Mutating a nanobody against RNA polymerase subunit Rpo11

The target is DNA-directed RNA polymerase subunit Rpo11 from the DPANN group: MEANILKTGDKNELKVEFSEKDEGFLNLIKTALWAQSETEMAGFKMDHPTAGKPIFTLKVKPGKDAKKVWNSALDSVSEQLDSFGKDVKKLK

The starting nanobody, numbered sequentially rather than by an antibody scheme: QVQLVESGGGLVQAGDSLRLSCAASGRTSGIIDMAWFRQAPGKEREFVAAINVILDITYYADSVRGRFTISKDNAKNTVNLRMNSLKSEDTAIYYCAAARRTLFLYGYYEDEYDYWGQGTQVTVSS

In silico complex, binder last:
Amino acid sequence: MEANILKTGDKNELKVEFSEKDEGFLNLIKTALWAQSETEMAGFKMDHPTAGKPIFTLKVKPGKDAKKVWNSALDSVSEQLDSFGKDVKKLK
Amino acid sequence: QVQLVESGGGLVQAGDSLRLSCAASGRTSGIIDMAWFRQAPGKEREFVAAINVILDITYYADSVRGRFTISKDNAKNTVNLRMNSLKSEDTAIYYCAAARRTLFLYGYYEDEYDYWGQGTQVTVSS
């Protein structure tokens, strides 16, 4: 899935356009973002009902860096998926 | 200790396609972001494309978006760069890089990457 970063002008805001609508995946990111105390708004929507790409918006507390909160959420999702794989493979 | 080895470079004509590969070996578990950079003669090294190899999230420099495709091959432990519609300005040494963390917007900065390959030459003639 391709991500395209949209300009926002504010350090505490991030918008990401995704090339496809994978609601399961986007909801994993949303859940991981809401687990962080800095998150004030996190969600995605379609700009166009039939041809649009989902745009994910993140706002964090003023003075905080949305990029860092986003990266922490992606690391959390990555770790959960990797941990599931490890647990299935462990036989001890 | 991760070793990265690029391959697939060569001489091609404008409009041609080429596929680069980056093979990772050593302690590859825990690598999260991999990227391609390039350096043209007399210029600074610049970001081309990156992939989060766990989540399959890709992103590109504006100059290559729509022409280049980054992908992973888990069976071969490689990351590939398919380059279509090549132009003379794509002539450069192409480098593979890796990090053990999500870089995202920080992935455009070469000093964020911990591991680098030696590079492969791509030359596009008219």
């Amino acid at each position: 899935m391709e991500a395209n970063i949209l300009k926002t002008g504010d350090k505490n805001e991030l918008k990401v356009e995704f090339s496809e609508k994978d609601e399961g995946f986007l909801n994993l990111i949303k859940t991981a973002l809401w687990a962080q105390s800095e998150t004030e708004m996190a969600g995605f929507k379609m700009d166009h009902p039939t041809a649009g790409k989902p745009i994910f918006t993140l706002k964090v507390k003023p003075g905080k860096d949305a990029k860092k909160v986003w990266n922490s959420a992606l690391d959390s999702v990555s770790e959960q998926l990797d941990s599931f794989g490890k647990d299935v493979k462990k036989l001890k | 200790q991760v070793q990265l080895v690029e391959s697939g470079g060569g001489l091609v004509q404008a409009g041609d396609s080429l596929r680069l590969s980056c093979a990772a070996s050593g302690r590859t578990s825990g690598i999260i972001d991999m990227a391609w950079f390039r350096q043209a003669p007399g210029k600074e090294r610049e970001f081309v494309a990156a992939i989060n190899v766990i989540l399959d999230i890709t992103y590109y420099a504006d100059s290559v978006r729509g022409r280049f495709t980054i992908s992973k091959d888990n069976a071969k432990n490689t990351v590939n760069l398919r380059m279509n519609s090549l132009k003379s300005e794509d002539t450069a040494i192409y480098y593979c890089a890796a990090a053990r963390r999500t870089l995202f917007l920080y992935g455009y900065y070469e000093d964020e990457y911990d591991y680098w390959g030696q590079g492969t030459q791509v030359t596009v003639s008219s």

Every structure and every effect on binding here comes from computation, not experiment.

Does Ile32→Arg, in the binder's CDR1, strengthen, weaken or preserve binding? It preserves it, by this estimate. Ile32 only grazes target Asp75, whereas arginine forms salt bridges with target Glu79 and Asp82. The cost of stripping water from these charges may cancel what pairing them gains. The starting design remains the parent sequence, on which the next mutation is made.

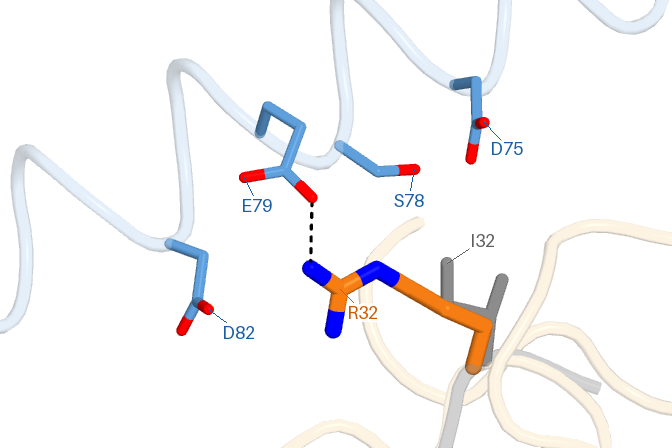
Ile32→Arg, with the old side chain in gray, the new one in orange, and target Asp75, Ser78, Glu79 and Asp82 in blue. Dashes in these pictures mark polar contacts in a single prediction; the discussion ignores those that don't recur across predictions.

Would Tyr106→His, in CDR3, hurt the binder's grip? No, predicted binding holds steady. Tyrosine hydrogen-bonds to target Asp65 and rests against Lys67, while histidine makes no lasting contact. Small adjustments elsewhere, including a new hydrogen bond from binder Asn52 to target Ser78, may compensate. The parent sequence is unchanged.

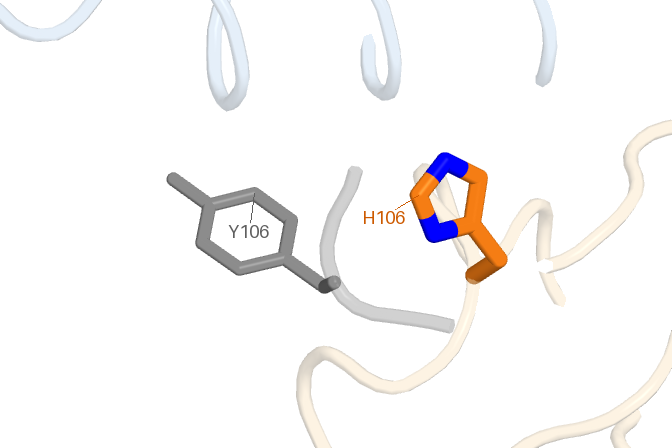
Tyr106→His, with the old binder laid onto the new pose and no target residue near enough to draw.

Would Ile57→Trp/Tyr59→Trp, both in CDR2, be a gain or a loss for binding? A large predicted loss. Ile57 sits against the target's hydrophobic Phe25 and Leu74, and Tyr59 merely brushes target Ala3. With two tryptophans, the binder cannot be placed reliably on the target. Crowding is plausible, but this trial alone cannot say which mutation is responsible.

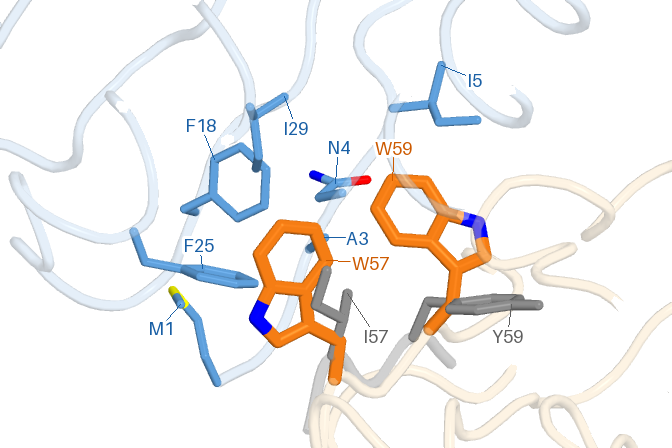
Ile57→Trp/Tyr59→Trp among target residues including Ala3, Ile5, Phe18 and Phe25.

How does predicted affinity change with Ile57→Trp alone? It falls sharply, again with no dependable binding geometry. This mutation is therefore enough to cause a large loss. The rigid indole is probably too bulky for the space isoleucine occupies beside target Phe25 and Leu74, and Ile57 stays.

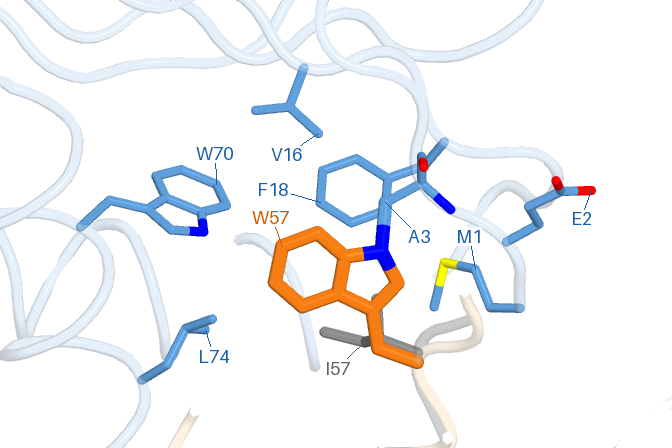
Ile57→Trp near target Ala3, Val16, Phe18, Trp70 and Leu74.

Is Thr102→Arg, in CDR3, likely to strengthen, weaken or preserve binding? It weakens it, by this estimate. Threonine lies against target Asn71 and Leu74 and hydrogen-bonds to Asn71 and Asp75. Arginine keeps only a backbone hydrogen bond to Asp75, with no salt bridge despite the opposite charges. The binder shifts, and its Phe104 loses contact with target Ile5 and Trp70. This position seems too close to the target helix for a long side chain.

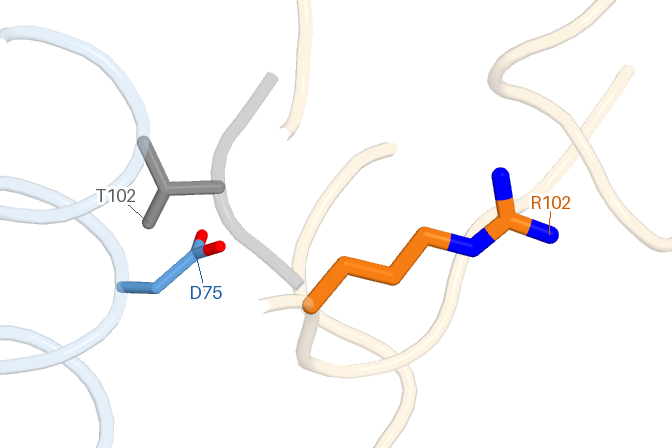
Thr102→Arg beside target Asp75, with the old binder laid onto the new pose.

Would the neighboring mutation Arg101→Tyr loosen the binder's hold? Yes, it is predicted to weaken binding. Arg101 has only a glancing contact with target Asp75, yet the tyrosine variant has no convincing placement. The contacts do not explain this, although a positive charge near an acidic helix may help at a distance. Arg101 stays.

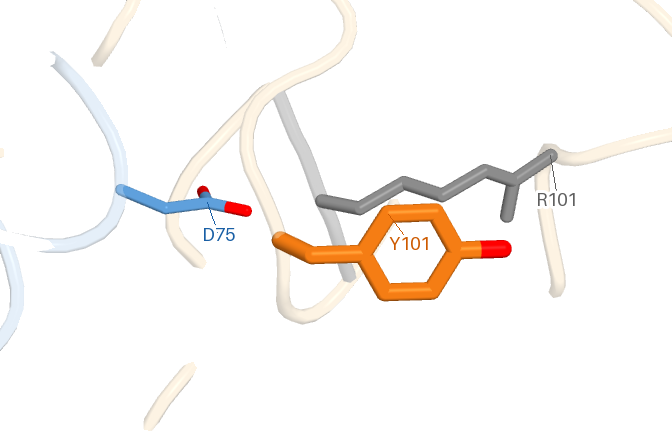
Arg101→Tyr beside target Asp75.

Is Leu55→Val, in CDR2, a gain or a loss? A predicted loss. Leucine nestles among target Phe25, Leu74, Val77 and Ser78. Valine is also hydrophobic, but it is shorter and branches closer to the backbone, so it probably cannot fill the same space. Its actual contacts are uncertain, because the modelled complex is unreliable.

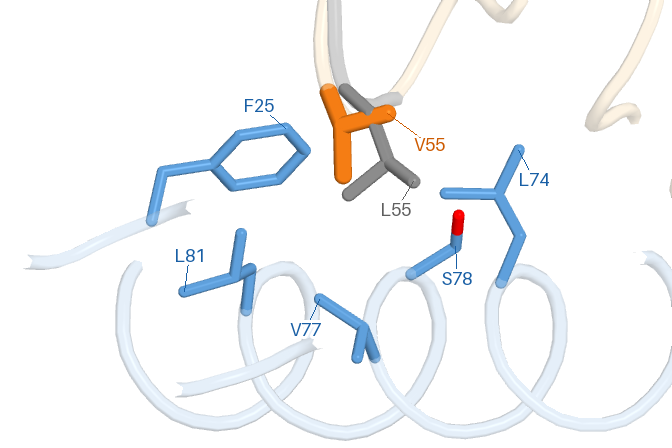
Leu55→Val with target Phe25, Leu74, Val77, Ser78 and Leu81.

What happens to predicted affinity with Asn52→Thr/Leu55→Ala/Leu103→Ile? It falls, and no trustworthy pose emerges. In the parent sequence, Asn52 of CDR2 skims target Ser78, and Leu103 of CDR3 makes a backbone hydrogen bond to target Asn71. Alanine removes most of Leu55's hydrophobic surface, which would fit the valine result, but the three effects cannot be separated. None of these mutations is kept.

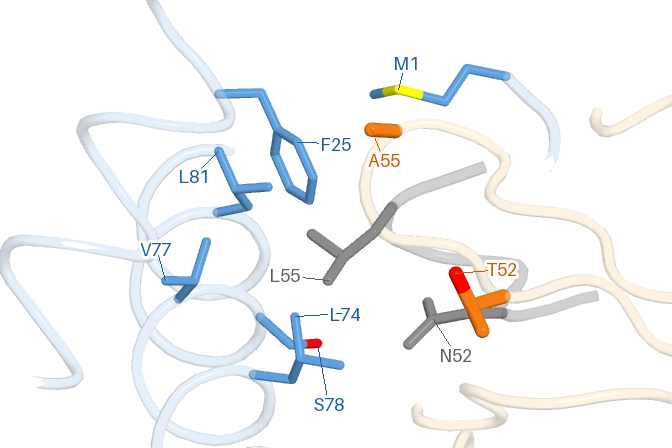
Asn52→Thr/Leu55→Ala near target Phe25, Leu74, Val77 and Ser78.

Does Thr58→Lys/Phe104→Arg/Tyr106→Asp strengthen, weaken or preserve binding? It weakens it, by this estimate. In CDR2, Lys58 retains the backbone hydrogen bonds to target Met1 and Ala3, which need no particular side chain. In CDR3, Asp106 trades the hydrogen bond to target Asp65 for a salt bridge with Lys67. Arg104, however, gives up phenylalanine's packing against target Ile5, Leu14, Val16 and Trp70, and scarcely reaches Asn71. Vacating that hydrophobic patch is a likely cause, though it is not isolated here.

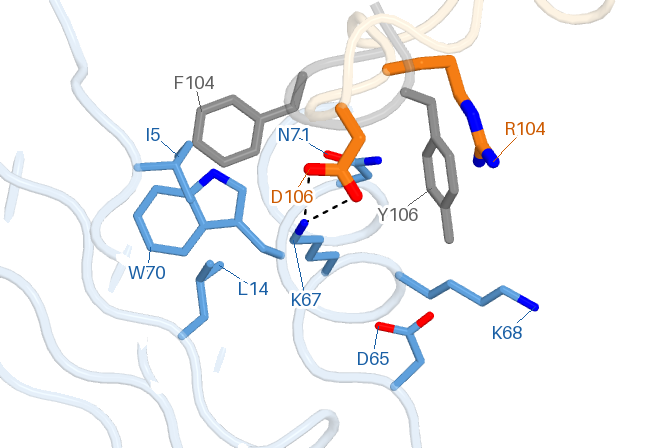
Phe104→Arg/Tyr106→Asp near target Ile5, Leu14, Asp65, Lys67, Trp70 and Asn71.

Would Ile54→Leu/Leu55→Met/Phe104→Tyr hurt the binder's grip? Yes, predicted binding becomes far weaker, and the new contacts cannot be assigned with confidence. Each mutation looks conservative, but together they alter both the CDR2 packing around target Leu74 and Ser78 and the CDR3 packing beside target Trp70. These surfaces may be sensitive to shape or to tyrosine's polar hydroxyl. The parent sequence stands.

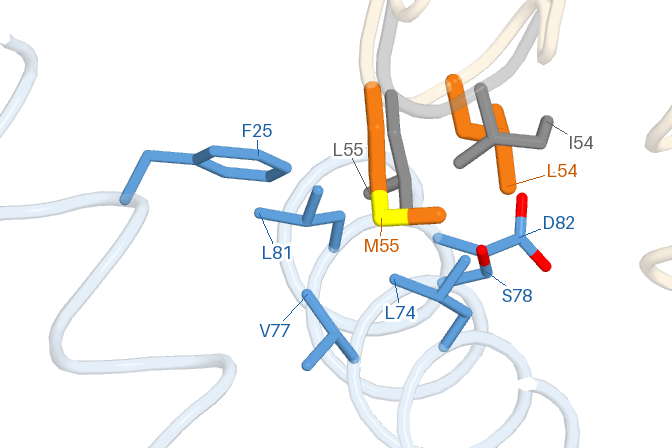
Ile54→Leu/Leu55→Met with target Phe25, Leu74, Val77, Ser78, Leu81 and Asp82.

Would Tyr106→Met be a gain or a loss? Neither, according to the prediction. Like histidine, methionine drops the contacts with target Asp65 and Lys67. Meanwhile binder Ile57 gains a contact with target Phe18, and binder Phe104 gains a backbone hydrogen bond to target Asn71. Two neutral replacements suggest that tyrosine's contacts are dispensable, but with no improvement, Tyr106 remains.

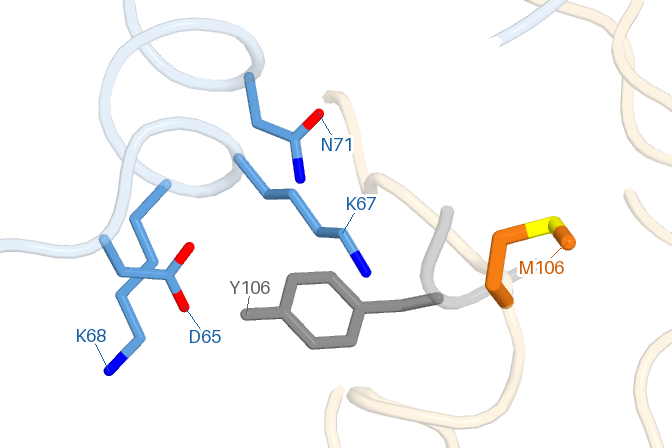
Tyr106→Met with target Asp65, Lys67, Lys68 and Asn71.

How does predicted affinity respond to Ile32→Arg/Thr102→Ser? It rises, and this variant becomes the parent sequence. Arg32 now leans on target Ser78. Ser102 keeps the packing against target Asn71 and Leu74 and the hydrogen bonds to Asp75. Binder positions 102 and 103 lose their backbone hydrogen bonds to Asn71, while Phe104 gains contact with target Ala3. Since Ile32→Arg alone is neutral, the gain probably comes from serine or from the pairing. A small hydroxyl side chain may suit the close approach that Arg102 disturbs.

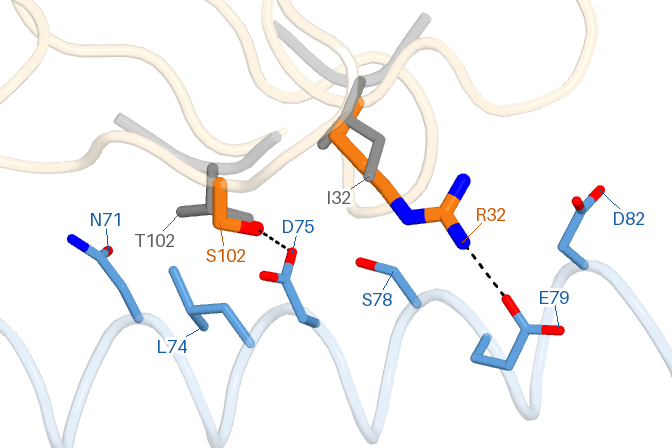
Ile32→Arg/Thr102→Ser along target Asn71, Leu74, Asp75, Ser78, Glu79 and Asp82.

Should Ile54→Val/Asp56→Leu/Glu110→Pro strengthen, weaken or preserve binding? It strengthens it, by this estimate, and all three mutations are carried forward. In CDR2, Val54 touches target Leu81 as well as Ser78, and Leu56 keeps the backbone hydrogen bond to target Met1. Binder Phe104 also regains contact with target Leu14. Position 110, in CDR3, has no persistent target contact before or after. Better packing, a loop stiffened by proline, or less negative charge near an acidic surface could each contribute.

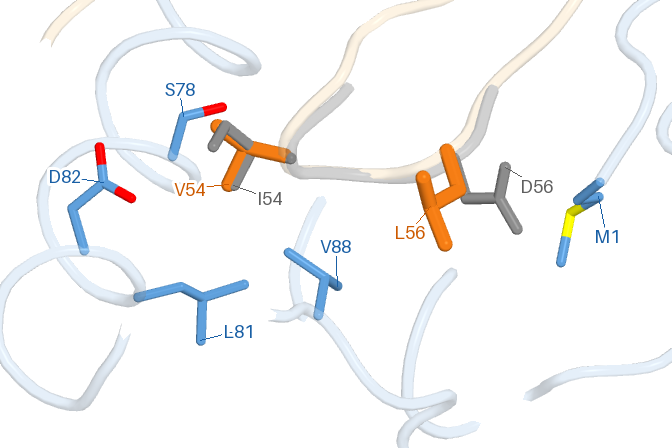
Ile54→Val/Asp56→Leu near target Met1, Ser78, Leu81 and Asp82.

Would Leu103→Ser/Phe104→Leu/Leu105→Arg, all in CDR3, hurt the binder's hold? Yes, binding is predicted to weaken. Position 103 hardly meets target Asn71 either way. Leu104 still reaches target Ile5 and Trp70 but loses Ala3, Leu14 and Val16. Arg105 abandons leucine's contacts with target Ile5 and Lys67, and binder Tyr106 lets go of target Asp65, Lys67 and Lys68. An underfilled hydrophobic patch and a positive charge near lysines are both plausible causes. The parent sequence is retained.

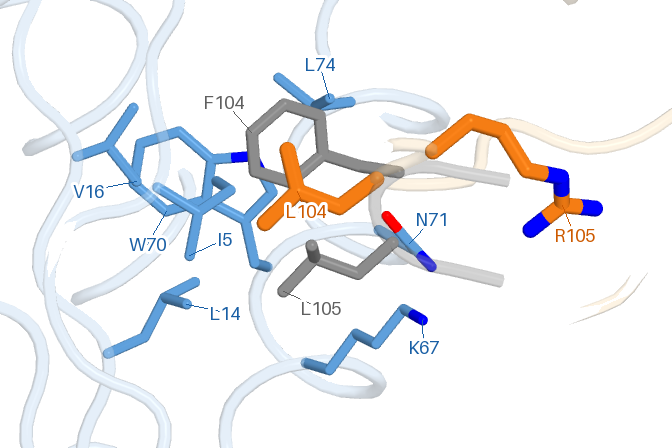
Phe104→Leu/Leu105→Arg near target Ile5, Leu14, Val16, Lys67 and Trp70.

Is Leu105→Gly a gain or a loss for binding? A predicted gain, and glycine joins the parent sequence. Leucine rests against target Ile5 and Lys67, which glycine only grazes, and binder Phe104 loses its contact with target Leu14. The contacts therefore do not explain the improvement. Glycine allows backbone angles that other residues disfavor, so it may relieve strain in CDR3.

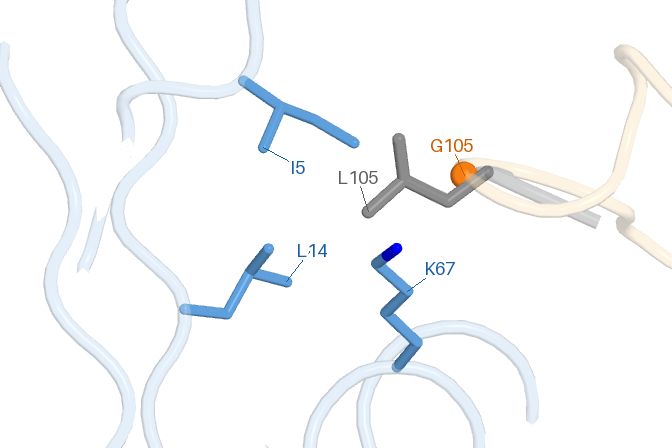
Leu105→Gly with target Ile5, Leu14 and Lys67.

What does Ile57→Met do to predicted affinity? It leaves it about the same. Methionine keeps the contact with target Leu74 and exchanges Phe25 for Ala3 and Phe18. A flexible hydrophobic chain apparently fits where tryptophan does not, but it offers no advantage, so Ile57 stays.

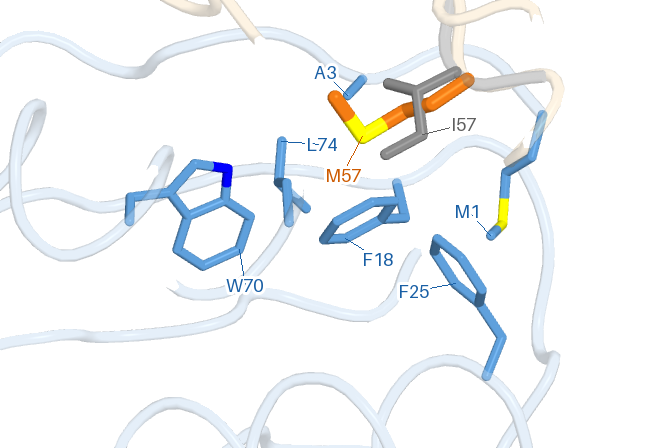
Ile57→Met near target Ala3, Phe18, Phe25 and Leu74.

The best design overall carries Ile32→Arg/Ile54→Val/Asp56→Leu/Thr102→Ser/Leu105→Gly/Glu110→Pro, has a confidently modelled interface, and is predicted to bind far better than the starting nanobody: QVQLVESGGGLVQAGDSLRLSCAASGRTSGIRDMAWFRQAPGKEREFVAAINVVLLITYYADSVRGRFTISKDNAKNTVNLRMNSLKSEDTAIYYCAAARRSLFGYGYYPDEYDYWGQGTQVTVSS

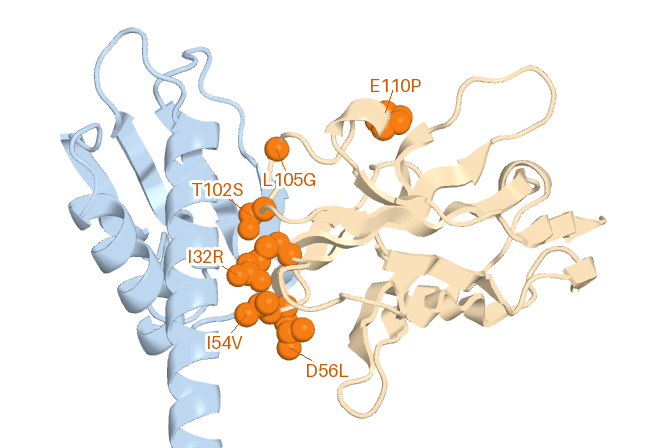
The final complex, with the target in pale blue, the binder in pale orange, and side chains that differ from the start as orange spheres.

For this target, the predictions favor well-fitted hydrophobic side chains in two places. In CDR2, leucine at 55 and isoleucine or methionine at 57 cover the surface around target Leu74. In CDR3, phenylalanine at 104 covers target Ala3, Ile5, Val16 and Trp70. Every variant replacing it fares worse, though always alongside other mutations.

Around these anchors, the backbone at binder positions 56 and 58 pairs with the target's first strand, and framework Tyr60 and Arg65 engage target Glu2. The favored combination has a small hydroxyl side chain at 102 facing target Asp75, arginine at 32 reaching target Asp82, valine at 54 beside target Leu81, and glycine at 105. Binder position 106 is comparatively tolerant.

The predictions argue against tryptophan at 57, a shorter side chain at 55, arginine at 102 and tyrosine in place of Arg101. They also caution against judging a mutation by its contacts alone, since new salt bridges can bring no gain and removing a contacting side chain can help.